Designing a minibinder against a bacterial deazaflavin-dependent oxidoreductase

A tryptophan, its broad indole ring projecting from a helix, is the most distinctive residue at this site on the target, a bacterial deazaflavin-dependent oxidoreductase of the nitroreductase family.

Target sequence: MSDERKPEPPILTEFHEKAKQHVVPDWIVQHLEEYDRDPEAAHYWDGSAFGGHQKTPTLLLTTRGRKTGRLITMPLIYGEDGANYVIVGSKGGAPQNPAWVFNLEADPKVQVQVVRDRFDAVARIAGGEERKRLWEMMVGVYPPYRDYQKRTEREIPVVVLTRA

Starting binder, 66 residues: DDDDDDLELFKKMDNLENMSVSEILALFKKHQLPKEIIDFVESIPGGTLSKEEYKKLMPLLVMYFQ

The predicted pose of the binder on its target:
Amino acid sequence: MSDERKPEPPILTEFHEKAKQHVVPDWIVQHLEEYDRDPEAAHYWDGSAFGGHQKTPTLLLTTRGRKTGRLITMPLIYGEDGANYVIVGSKGGAPQNPAWVFNLEADPKVQVQVVRDRFDAVARIAGGEERKRLWEMMVGVYPPYRDYQKRTEREIPVVVLTRA
Amino acid sequence: DDDDDDLELFKKMDNLENMSVSEILALFKKHQLPKEIIDFVESIPGGTLSKEEYKKLMPLLVMYFQ
């Protein structure tokens, strides 16, 4: 009976189904549900417990799984560089990149939601001097990223999202 | 078979209170979680997480996804 309620927008509805199937941590599920219910409020995540800002901005990134082709959505901290959005594949300084980085490397056509604005985007990994600048910008957005880089020998990827 | 190699970890993270410390440690080492998190779990003296240890572990795991 609850299944007959008005469906949510396609991206968020699909994510709720994947969250149930893929068992993401409860705090991620809660964040995504709040983002669906009240995106203006949920867009800000309180990162202060980790040395971040109380109002740390987040977006929803949807990538296509490289093995099955299924869509996978994650909430991620972001910054802005002109008209572009910037995200970081830190995974807390783990030795491997997060799966969503591998997905967008295989298929750079992604979907993005920032607050209520939903759009298609093209993802690319920044390199060279651009990466250096954007990394420092992202440390400004979420200071713990600097410590995460110290925990790993991999160069944490900085991803630029450009509206398609 | 899943496109997200992190899914085993995600599925287990909501079930940590039902796992032994040794099972948690094996899971976290398998997924190569950061040394800070591994060291915290290695420091736990009992065979299971206490409620207080669980409360300390969860913030470390939250930062793993940021």

All structures and binding effects here were predicted by computation, and none was measured.

At the start, the binder's acidic first helix lay against the target loop from Gly65 to Thr68 and placed Phe10 on target Pro25 and Met74. Its fourth helix faced target Trp27, Trp45, Phe50 and Tyr148. Each design was made from the parent sequence, meaning the best binder up to that point, and compared with it.

1. D2N/Y64F left the modelled interface about the same, so the parent sequence was kept. Binder position 2 only grazed the target as either residue. Binder Phe64 still rested on target Lys91, but lacked the tyrosine's contact with target Ala94 and its backbone hydrogen bond to Gly92, apparently at little net cost.

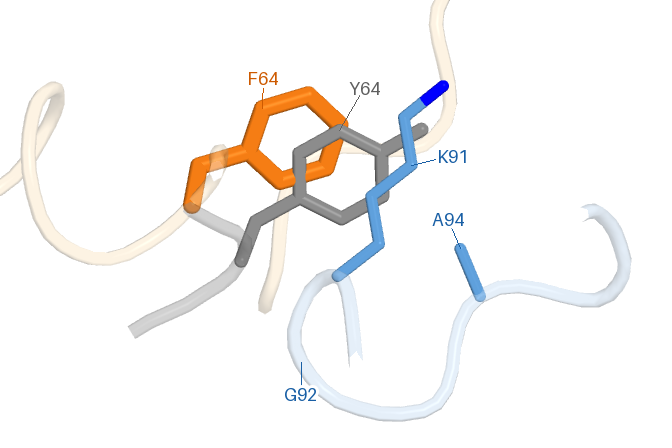
Y64F beside target Lys91, Gly92 and Ala94, with the old side chain gray, the new one orange and target residues blue. These views use one predicted model apiece and draw its polar contacts as dashes; the discussion ignores those that don't recur across predictions.

2. With D6E/M58K the modelled interface improved, and both mutations were carried forward. Binder Glu6 kept the salt bridge to target Lys91 and also reached Ala99. Binder Lys58 lay against target Trp27, where methionine had made no steady contact, and lysine's long, charged chain generally suits an indole face. Binder Leu61 also met Trp27, and binder Asp1 paired with target Arg66. Either mutation could have been responsible.

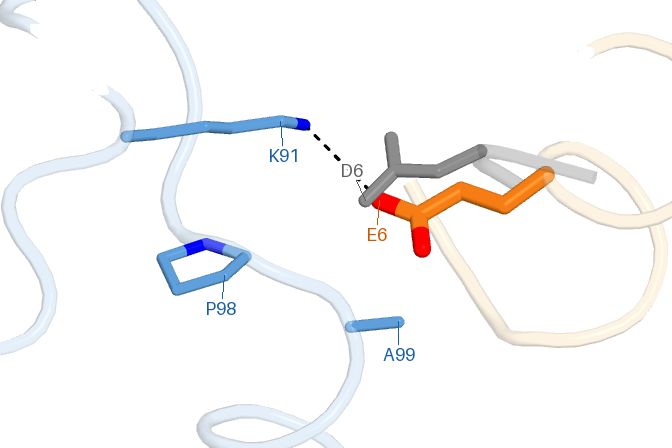
D6E near target Lys91, Pro98 and Ala99.

3. F10E made the modelled interface deteriorate and was dropped. Binder Phe10 had covered target Val24 and Pro25, whereas the mutant could not be placed reliably. A carboxylate was probably a poor match for this nonpolar patch.

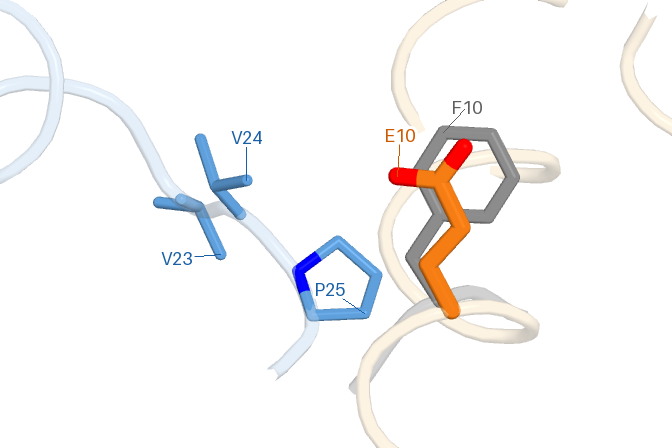
F10E with target Val23, Val24 and Pro25.

4. After D3E/Y64F the modelled interface was essentially unchanged, and the parent sequence stood. Binder Glu3 kept the hydrogen bond to target Thr68 and added bonds to the backbone of Arg66 and Lys67. Binder Phe64, lacking a hydroxyl, lost the hydrogen bond to target Lys91. Elsewhere, binder Asp4 gained a salt bridge while Met13, Pro34 and Phe65 lost contacts, so gains and losses may have cancelled.

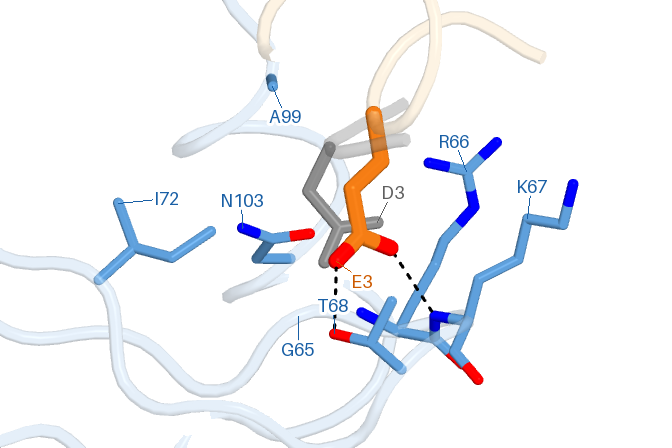
D3E beside the target loop from Gly65 to Thr68.

5. The modelled interface improved with V62F, which entered the parent sequence. Binder Val62 had touched target Trp27, Trp45 and Phe50. The phenylalanine kept both tryptophans, gave up Phe50 and reached target His31 and Pro75. This lone mutation won despite lost contacts at binder Asp3 and Pro34, suggesting that the ring filled an aromatic pocket too roomy for valine.

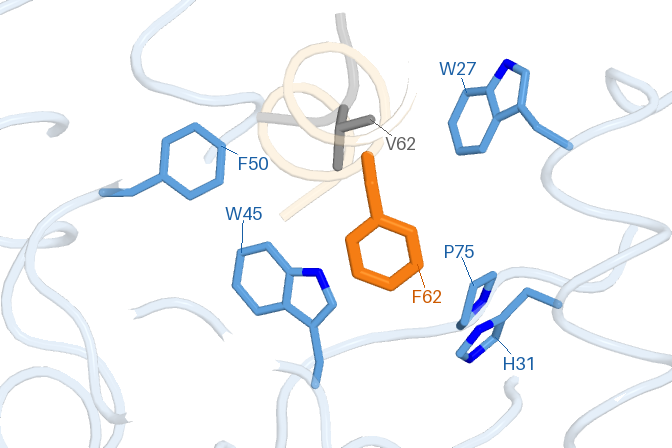
V62F among target Trp27, His31, Trp45, Phe50 and Pro75.

6. K58S caused the modelled interface to deteriorate, so lysine stayed. The short serine hardly reached target Trp27, and binder Tyr64 lost its hydrogen bond to target Lys91. Lysine's cover of the indole therefore seemed to contribute in its own right.

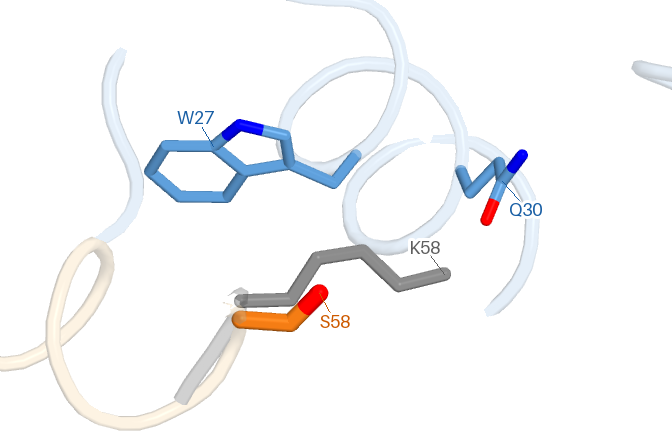
K58S next to target Trp27 and Gln30.

7. Under F10K/Q66F the modelled interface deteriorated sharply, and neither mutation was kept. Binder Lys10 touched target Val23 and Val24 as well as Pro25, but brought charge to a nonpolar surface. Binder Phe66 spread over target Trp45, Pro75, Leu76 and Ile77, yet could not reproduce glutamine's hydrogen bonds to the backbone of Pro75 and Ile77. Either mismatch could have outweighed the wider contact.

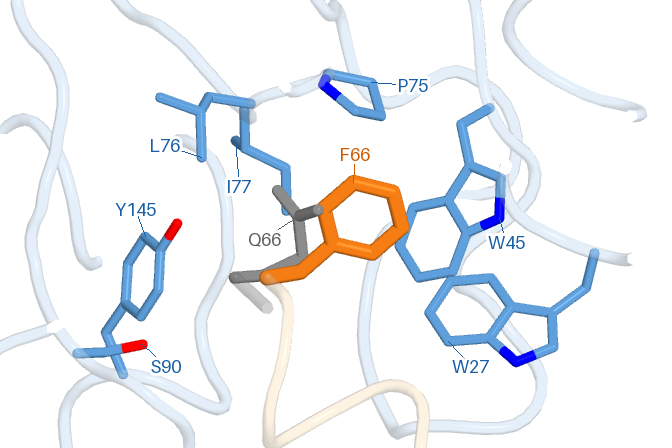
Q66F among target Trp45, Pro75, Leu76, Ile77, Ser90 and Tyr145.

8. D2V/E6A brought a large deterioration in the modelled interface and was discarded. Binder position 2 moved from target Phe102 to Ile72, and binder Ala6 lost glutamate's interactions with target Lys91 and Ala99. Far along the chain, the backbone of binder Gln66 let go of target Ser90 and Tyr145, which suggested a broader shift in pose.

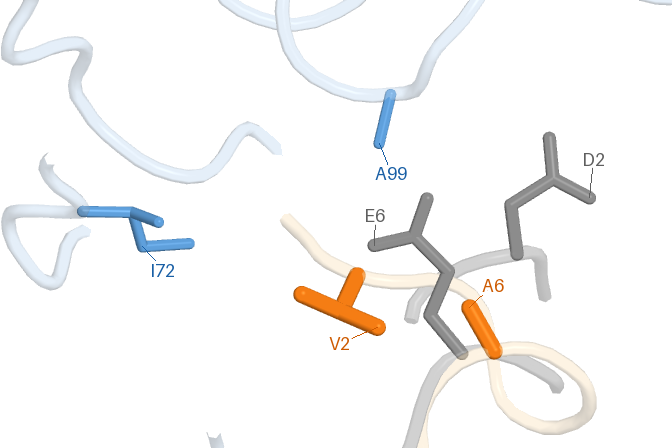
D2V/E6A near target Ile72 and Ala99, with the old binder laid onto the new pose.

9. D3E/Y64F, now made alongside Phe62, improved the modelled interface and became the parent sequence. Binder Asp3 had formed a salt bridge with target Arg66. The longer Glu3 instead hydrogen-bonded to the target backbone from Arg66 to Thr68 and to the Thr68 side chain, a natural cradle for a carboxylate. Binder Phe64 stayed on target Lys91 without the hydrogen bond. The same pair had been neutral in design 4, so its value appeared to depend on the surrounding sequence.

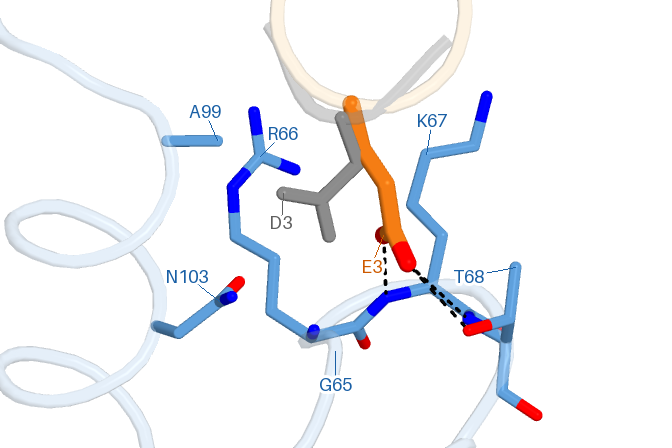
D3E with target Gly65, Arg66, Lys67 and Thr68.

10. With D2P the modelled interface improved, and the proline was retained. It gave up aspartate's salt bridge to target Arg66 but stayed against Phe102, while binder Met13 gained contact with target Trp27. Proline suits both the start of a helix and an aromatic neighbour, which may explain the gain.

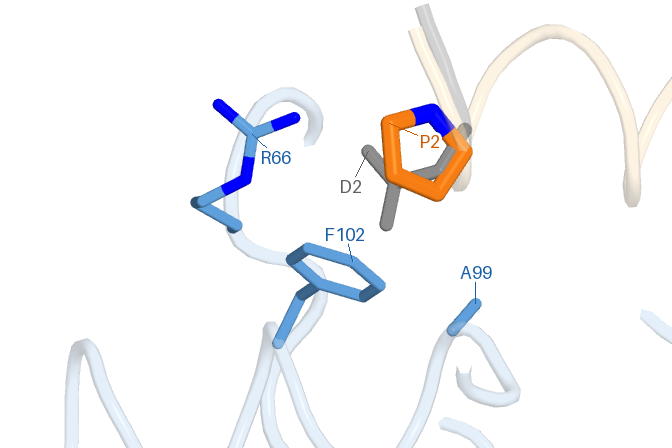
D2P beside target Arg66, Ala99 and Phe102.

11. The modelled interface deteriorated with F62I, leaving the parent sequence in place. Isoleucine held on to target Trp27, His31 and Trp45 but missed Pro75, and binder Gln66 lost its bond to target Tyr145. Like valine, it probably filled the pocket less well than a flat ring.

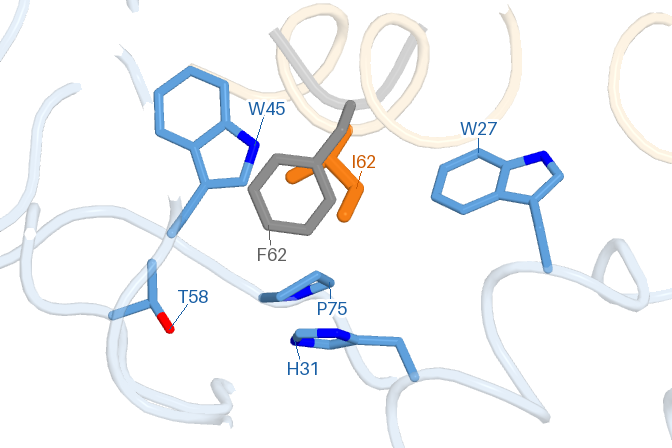
F62I among target Trp27, His31, Trp45 and Pro75.

12. K58R/F64M led the modelled interface to deteriorate and was set aside. Binder Arg58 stayed on target Trp27 and added a hydrogen bond to Gln30. Binder Met64, however, only brushed target Trp27 and Lys91, whereas phenylalanine had sat against the lysine. Losing the ring was a plausible cause, though neither mutation was tested alone.

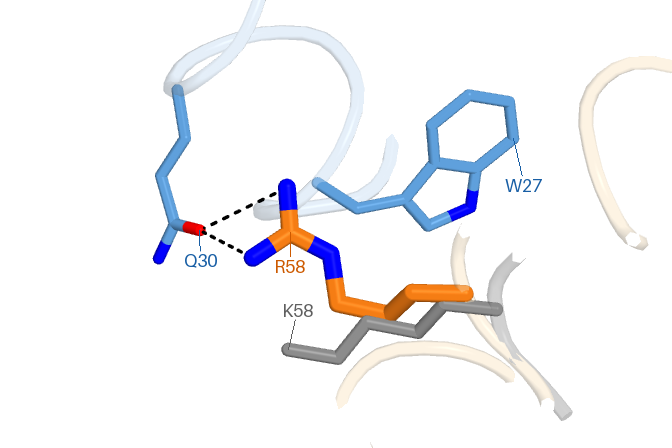
K58R next to target Trp27 and Gln30.

13. After F10M/F65L the modelled interface deteriorated greatly, so both phenylalanines stayed. Binder Met10 kept target Pro25 and Met74 but lost Val24. Binder Leu65 kept target Trp27 and Met74 and added Ile28. These local changes looked modest, but binder Gln66 also lost its bonds to target Ser90 and Tyr145, so one or both rings may have helped seat the binder.

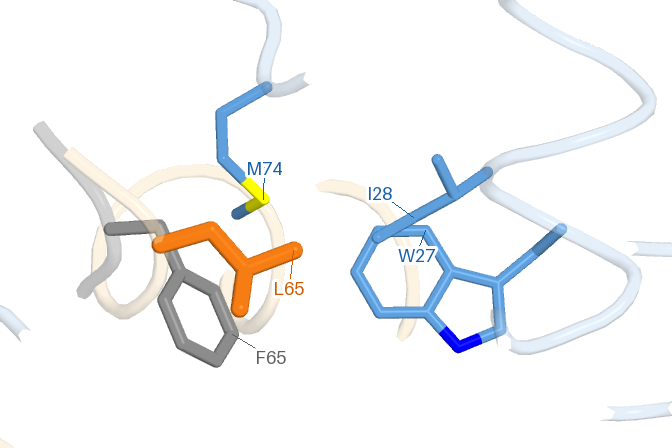
F65L against target Trp27, Ile28 and Met74.

14. E36D/M63V made the modelled interface deteriorate and was not adopted. The shorter binder Asp36 lost the salt bridge to target Arg151. Binder Val63 touched target Trp45, Phe50 and Tyr148 just as methionine had, so the contacts did not reveal any cost there.

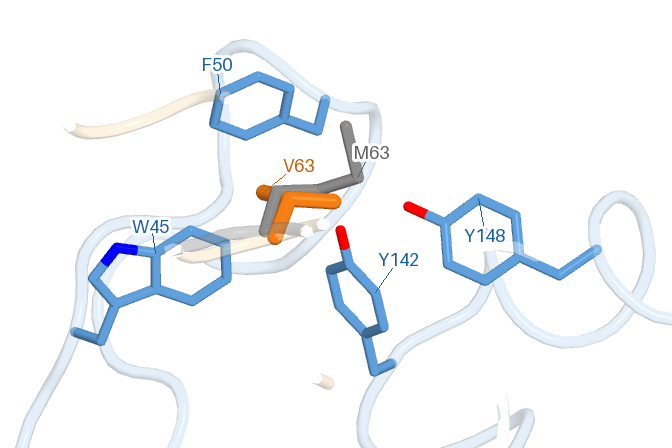
M63V among target Trp45, Phe50, Tyr142 and Tyr148.

15. With E36D/P59A the modelled interface deteriorated, and the parent sequence was kept. This time binder Asp36 held the salt bridge to target Arg151, and binder position 59 only skimmed the target before and after. Binder Met13 left target Trp27, but hydrogen bonds formed elsewhere, and the contacts offered no clear explanation.

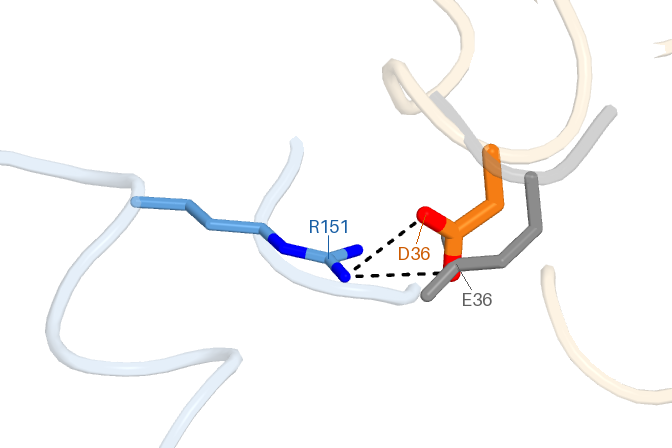
E36D facing target Arg151.

16. F10M/E36D produced a steep deterioration in the modelled interface and was rejected. Binder Asp36 still paired with target Arg151, while binder Met10 again lost target Val24. Binder Phe62 came off target His31, and binder Gln66 lost its packing against target Ile77 and its bond to Ser90. The resemblance to design 13 pointed to the missing Phe10 ring, although E36D may have shared the blame.

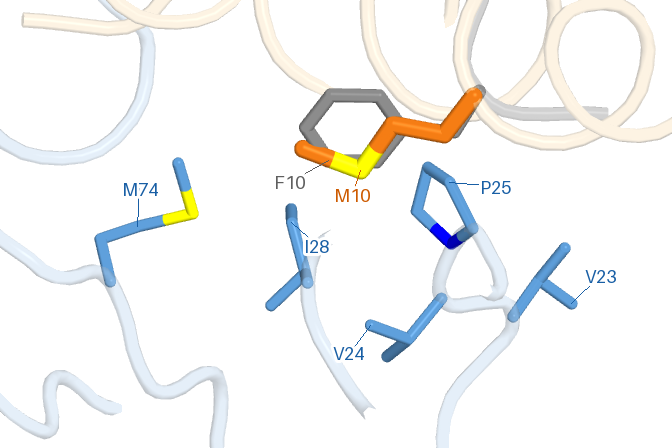
F10M near target Val23, Val24, Pro25, Ile28 and Met74.

The best binder overall was design 10, carrying D2P/D3E/D6E/M58K/V62F/Y64F. Its modelled interface was greatly improved over the start and was predicted with confidence.

Final sequence: DPEDDELELFKKMDNLENMSVSEILALFKKHQLPKEIIDFVESIPGGTLSKEEYKKLKPLLFMFFQ

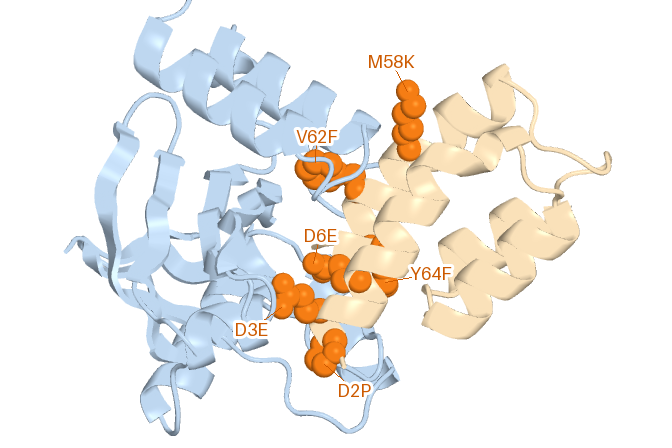
The whole final complex, with the target pale blue, the binder pale orange and side chains that differ from the start as orange spheres.

The predictions favored a binder that surrounded target Trp27. Phenylalanine at binder position 62 beat both valine and isoleucine in the pocket of target Trp27, His31, Trp45 and Pro75, and lysine at position 58 beat serine beside the indole. Binder Met13, Leu61 and Phe65 completed that cover. They also favored Phe10 on the target's nonpolar Val24, Pro25 and Met74, since every design that replaced it deteriorated.

At the binder's N-terminus, the preferred combination was Pro2 against target Phe102, Glu3 bonded to the loop around target Lys67, and Glu6 beside target Ala99, although its salt bridge to Lys91 was absent from the final model. At the C-terminus, binder Gln66 bonded to the target backbone through its side chain and to target Ser90 and Tyr145 through its own backbone. Support for binder Glu3, Glu6, Glu36, Met63, Phe65, Gln66 and a ring at position 64 came only from paired mutations and was less certain.

The changes to avoid, by these predictions, were putting charge on the nonpolar patch, trading interface rings for aliphatic chains, and shortening the long polar side chains that reached the target.